The surface that this antibody Fv covered was mostly helical, with exposed phenylalanines lying among serines and charged side chains, bordered by loops and the target's N-terminus. It belonged to a general stress protein from Bacteroidota, possibly just one domain of it.

Target sequence: MNWLPIESLADLNKAVEDSNMEETKAVLIFKHSTRCAISSTAKFRLESFWENDENFPTYYLDLIKFRELSNKIANDFNVRHESPQALVIKGGKCIYHSSHLSISVKNIFALVKN

Starting design: VH: EVQLVESGGGLVQPKGSLKLSCAASGFTFKYYLMNWVRQAPGKGLEWVARIGTKSNKYVTYYADSVKDRFTISRDDSQSMLYLQMNNLKTEDTAMYYCVRGNSRYWGQGTSVTVSS VL: DIQMTQSPASLSASVGETVTITCRASGNINFNLAWFQQKQGKSPQLLVYNAAELGDGVPSRFSGSGSGTQYSLKINSLQPEDFGSYYCQHLNFLLSTFGGGTKLEIK

The two are predicted to dock like this:
Amino acid sequence: MNWLPIESLADLNKAVEDSNMEETKAVLIFKHSTRCAISSTAKFRLESFWENDENFPTYYLDLIKFRELSNKIANDFNVRHESPQALVIKGGKCIYHSSHLSISVKNIFALVKN
Amino acid sequence: EVQLVESGGGLVQPKGSLKLSCAASGFTFKYYLMNWVRQAPGKGLEWVARIGTKSNKYVTYYADSVKDRFTISRDDSQSMLYLQMNNLKTEDTAMYYCVRGNSRYWGQGTSVTVSS
Amino acid sequence: DIQMTQSPASLSASVGETVTITCRASGNINFNLAWFQQKQGKSPQLLVYNAAELGDGVPSRFSGSGSGTQYSLKINSLQPEDFGSYYCQHLNFLLSTFGGGTKLEIK
């Protein structure tokens, strides 16, 4: 996977802007806890099974380092914060989210194949 | 079409060295974790090593059986995966497979024989 | 490291039968398990990942199940092309380990 960092409001705004582009199928935002084995397992599953597509950008947020941005994502998309958490964004809206070991590449790609 | 083509196998004496290559095509190589897996004649599969992407800072992991003797590396500009094998032992005799991170795509393998 | 114990080591069955292959881990692997088929002289092919998710193009007669330390691959209504060797693999973000394999032979 080509992880694009979310480390600032500008980074988050770019992820939302990408989700509004016509050629963009969707945008993934992955909230990762660098100290948590469940989060590392979920990240590895994403990295292992993701079929990379330039029209499906993948963003990464370090939950430990950027807690305020994580809280902003929860508020802006009206999705309760979880660690780890995957959010799929299209048209500036969260169209799907999953957390912990429920994070599945297959389920994410099912959203965009139709 | 995803293709992984291994090369560089052969006959080598114990304590010798050999470098395996894997040429990748049909996908954006630089975005994928890569592995080496081996299979001794008539035996099961054994994972050997993994290398991450640039965004993983090219982190490497090794099986205990090859640690400190084998080095996995990659050249993203040429879409190449490598395995440098040093201080080879007879138990390293195997078919060596290049494997893309999700283990969905395997090469055809290259044969390494370590014998006196 | 996690050790994977696969059983049986060999199995004979007829076309149309249903078989089950089992893999046991030395510790909890939290569904981080894949199943592979290998035909004689060929590279392995992915069947199942994350314990129960079917690989692309894999027939629905294959299914994976299990949790914790114990996992199974079930093959319903065996076909002639299903005979070969089967391996489980534990995958995590650090290391990987294969089971010893199961040779599935025609009866």

Nobody measured binding here, and every structure and outcome came from a computational prediction. HC and LC mark the binder's heavy and light chains, each numbered sequentially rather than by an antibody convention. At each step a script mutated the incumbent, the best design so far, and the variant was compared with it.

The first step was LC F93→L, in CDR-L3, where the phenylalanine rested against target S40 and F44. Computed binding went down, and the variant could not be placed on the target with confidence. Leucine is also hydrophobic, so the breadth or flatness of the ring may have been what mattered.

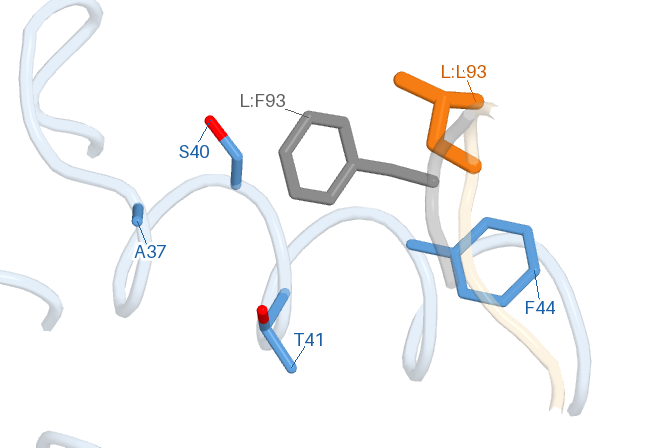
LC F93→L is shown with the old side chain in gray, the new one in orange, and target A37, S40, T41 and F44 in blue. These views use one predicted model apiece and draw its polar contacts as dashes; the text counts only contacts that most of the models share.

LC Y49→L changed a framework tyrosine that lay against target F49. Predicted binding was reduced, again without a dependable pose. Contact between aromatic rings was plausibly lost, a reminder that framework residues can belong to an interface.

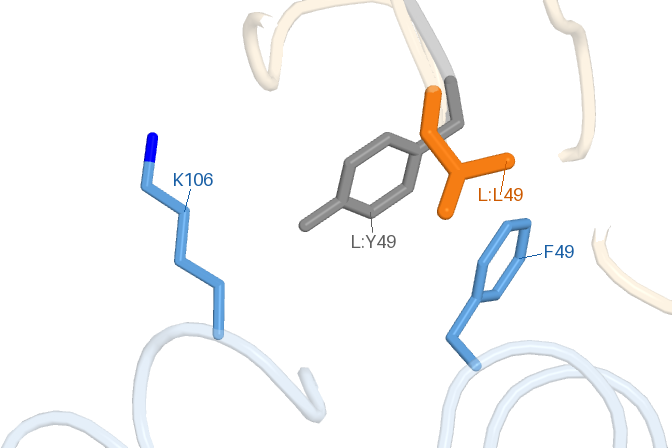
LC Y49→L is laid onto the earlier design's pose, beside target F49 and K106.

HC R50→T put a short, branched residue in CDR-H2, where arginine had leaned on target F44. Computed binding went down, and the new contacts were uncertain. Arginine's long chain and flat guanidinium group can both lie against a ring, and threonine probably lacked the reach.

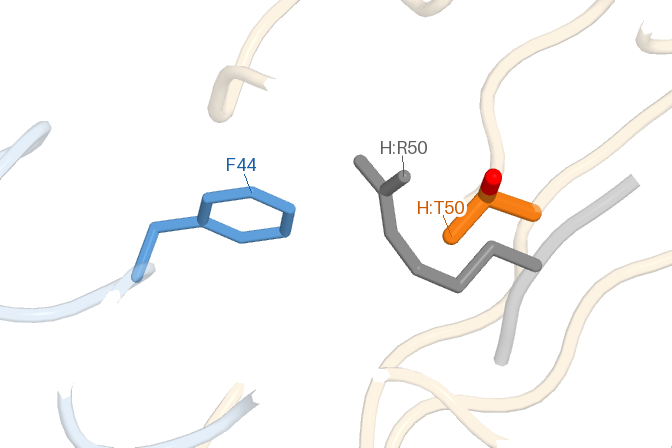
HC R50→T is shown beside target F44.

HC R50→D reversed the charge of the same neighbor of target F44. This reduced predicted binding and left the complex ill defined. A short carboxylate would be expected to make a poor partner for an electron-rich aromatic face, and it is costly to remove from water.

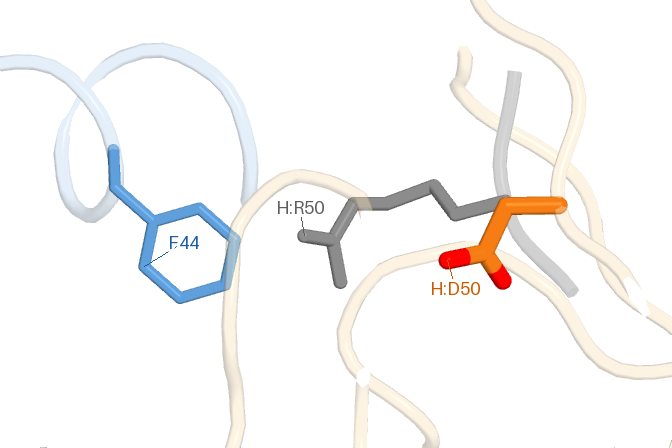
HC R50→D appears with target F44.

HC R50→Y offered target F44 a ring in place of the arginine. Predicted binding was reduced. No reliable geometry emerged, but bulk and aromatic character were apparently not enough to replace arginine.

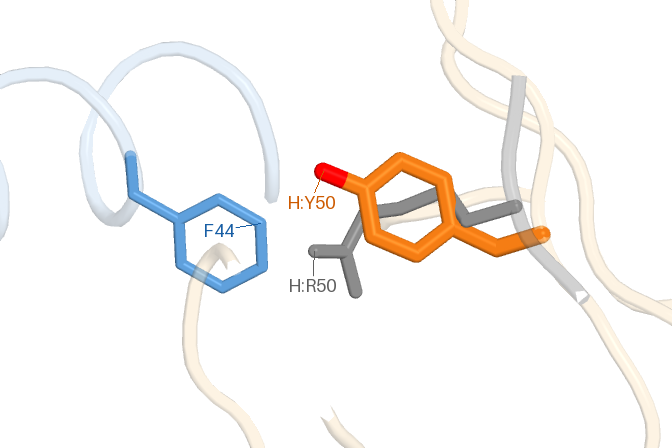
Target F44 is drawn next to HC R50→Y.

LC N30→S shortened a CDR-L1 residue whose backbone hydrogen-bonded to target R45. Computed binding went down, with no trustworthy placement of the binder. Serine has the same backbone groups, so that bond did not explain the result.

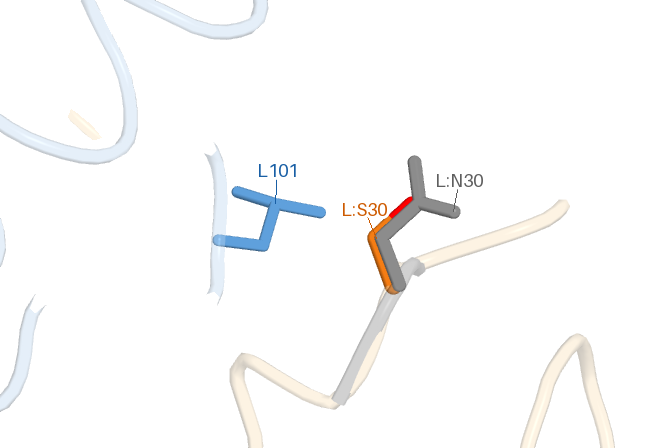
LC N30→S is shown near target L101.

HC Y31→Q, in CDR-H1, replaced a tyrosine that nestled against target M1, N2 and N52 and shared a main-chain hydrogen bond with M1. Predicted binding was reduced and the pose was uncertain. A flexible glutamine may have covered these loops less well than a broad, rigid ring.

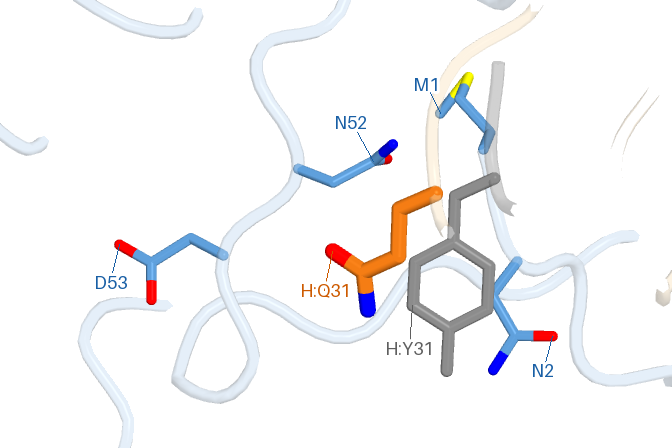
HC Y31→Q is drawn among target M1, N2, N52 and D53.

HC R50→F exchanged the arginine against target F44 for a wholly nonpolar ring. Computed binding went down, and no convincing arrangement was found. Since phenylalanine fared as tyrosine had, the tyrosine's hydroxyl was unlikely to have been the sole problem.

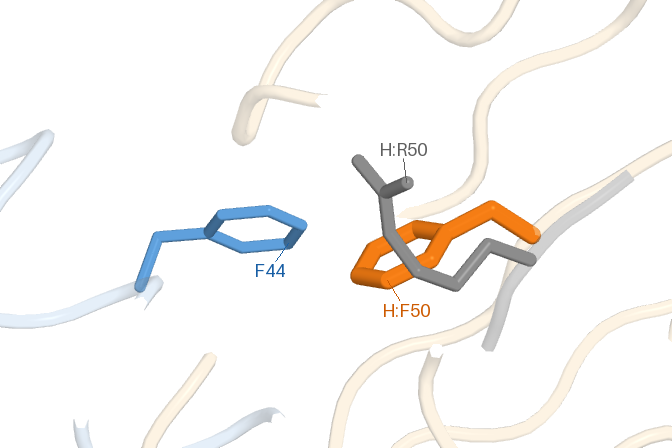
HC R50→F is pictured with target F44.

HC S55→A removed the hydroxyl of a CDR-H2 serine that touched target W3 and hydrogen-bonded to the backbone of target M1. Predicted binding was reduced, without a pose firm enough to interpret. The hydroxyl may have helped to secure the target's N-terminus, although so many different mutations unsettling the pose could also mean that the starting complex was marginal. The starting design remained the incumbent.

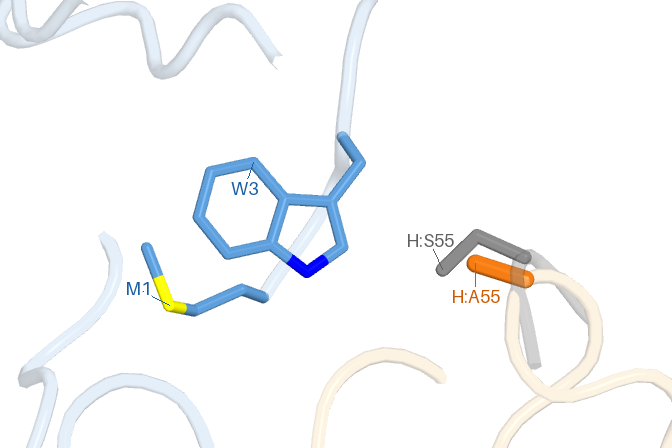
HC S55→A is shown with target M1 and W3.

HC G101→A added a methyl group in CDR-H3, where glycine only grazed target S48. Predicted binding was greatly improved, and the variant became the incumbent. The alanine sat against target S48, and neighboring HC N102 gained a hydrogen bond to that serine. LC L91 shifted its contact from target F44 to F49, while HC S55 lost its bond to target M1. The methyl probably filled a small gap, and it may also have steadied the loop, because alanine allows fewer backbone conformations than glycine.

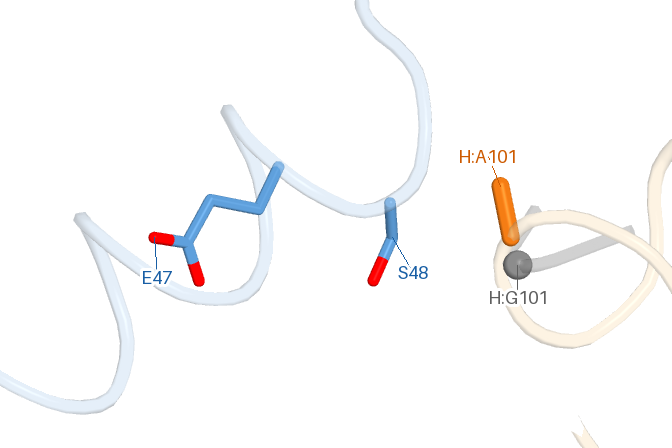
HC G101→A appears beside target E47 and S48.

With that alanine carried forward, HC N102→G removed the side chain that now hydrogen-bonded to target S48. Computed binding went up, making this the incumbent. The glycine only brushed target S48 and F49, and other contacts disappeared too: HC A101 with target S48, LC L91 with target F49, and a hydrogen bond from LC E53 to target S104. These losses did not account for the gain. Perhaps glycine relieved backbone strain or spared the cost of burying an amide.

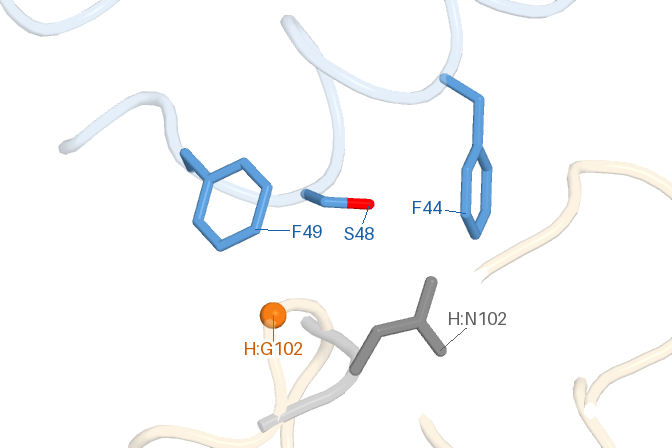
HC N102→G is drawn with target F44, S48 and F49.

LC F31→N put a small polar residue in CDR-L1, where phenylalanine made only glancing contact with target R45. Predicted binding was improved, and the mutation joined both CDR-H3 changes in the incumbent. The asparagine was just as loosely engaged with target R45, but LC F93 gained contact with target A37. Removing a bulky ring with little to do may have let the light chain settle against the helix.

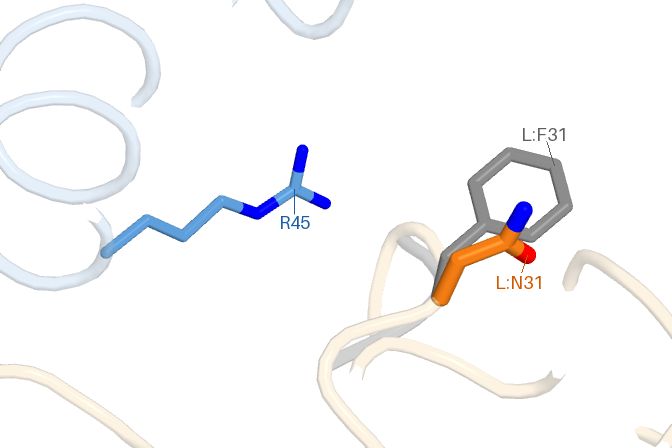
LC F31→N is shown near target R45.

LC N92→S trimmed a CDR-L3 residue that scarcely reached target F44. Predicted binding was essentially unchanged, so the incumbent stayed. Serine hardly met the ring either, suggesting that neither side chain contributed much.

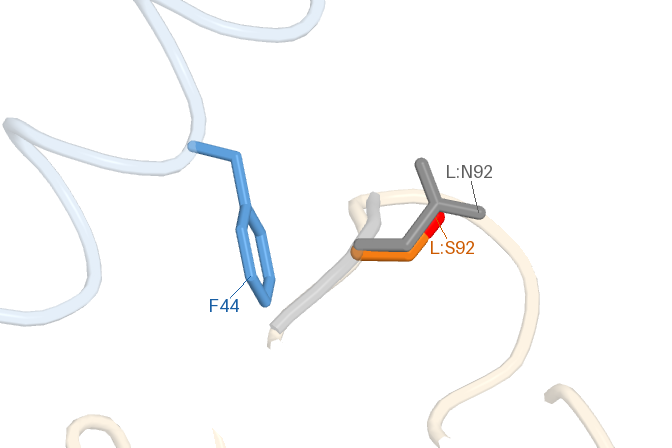
Target F44 is shown alongside LC N92→S.

HC R50→L replaced the arginine on target F44 with an aliphatic side chain. Computed binding went down, and arginine was retained. Leucine still lay against target F44, and LC E53 regained its hydrogen bond to target S104, but LC F93 came away from target A37 and S40. Merely touching target F44 thus seemed insufficient. Arginine's length or positive charge may have helped to seat CDR-L3, an inference that also fitted the threonine, aspartate and aromatic replacements.

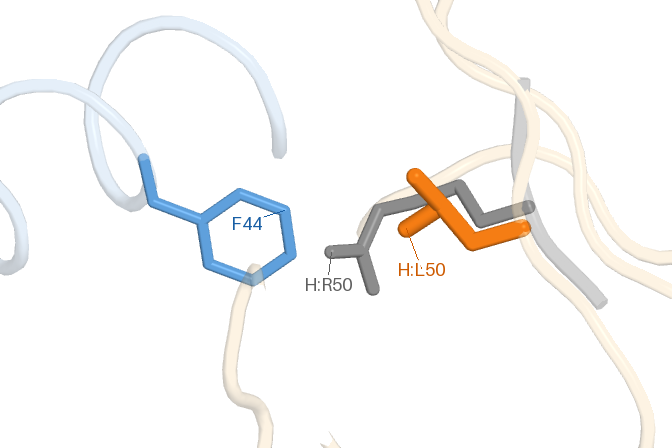
HC R50→L is drawn beside target F44.

LC N30→L altered an asparagine that, in the incumbent, contacted target L101 and hydrogen-bonded through its backbone to target R45. Computed binding stayed about level, and the mutation was not kept. Leucine preserved both interactions. Since the smaller serine had fared worse, size may have mattered more than polarity, although the two were tried in different backgrounds.

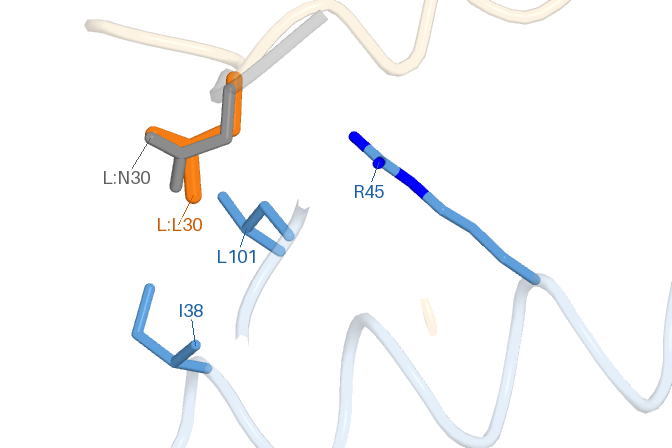
LC N30→L appears with target I38, R45 and L101.

The best design overall carried HC G101→A, HC N102→G and LC F31→N. Its predicted binding was greatly improved over the start, and its interface was modelled with confidence.

Final design: VH: EVQLVESGGGLVQPKGSLKLSCAASGFTFKYYLMNWVRQAPGKGLEWVARIGTKSNKYVTYYADSVKDRFTISRDDSQSMLYLQMNNLKTEDTAMYYCVRAGSRYWGQGTSVTVSS VL: DIQMTQSPASLSASVGETVTITCRASGNINNNLAWFQQKQGKSPQLLVYNAAELGDGVPSRFSGSGSGTQYSLKINSLQPEDFGSYYCQHLNFLLSTFGGGTKLEIK

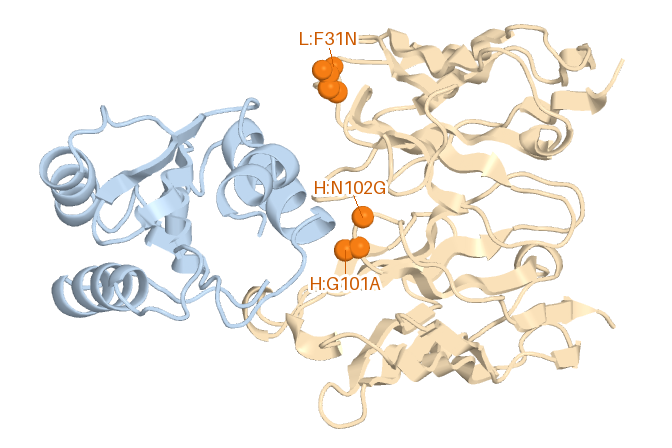
The whole final complex is shown with the target in pale blue, the binder in pale orange, and side chains that differ from the start as orange spheres.

In this complex, the target's helical face was held by HC R50 on F44, LC F93 on A37, S40 and F44, and LC Y49 on F49. The predictions favored arginine at HC 50 over every substitute tried, and aromatic rings over leucine at both light-chain sites. At the target's N-terminal edge they favored HC Y31 over glutamine and HC S55 over alanine, at least in the starting background.

Polar contacts surrounded these patches. Target R45 hydrogen-bonded to LC N32 and the backbone of LC N30, target E47 to HC N56, and the backbone of target N52 to HC Y32. Target E51 formed a salt bridge with HC R100, having paired with HC R104 at the start. Of these binder positions only LC 30 was varied, so the preferences of the others remained untested.

Near target S48, the predictions favored very small CDR-H3 residues: alanine at HC 101 and glycine at HC 102, which in the final model shared a main-chain hydrogen bond with that serine. They also preferred asparagine to a barely used ring at LC 31. They argued against replacing HC R50, shrinking LC N30 to serine, or giving up the aromatic side chains that lay directly against the target.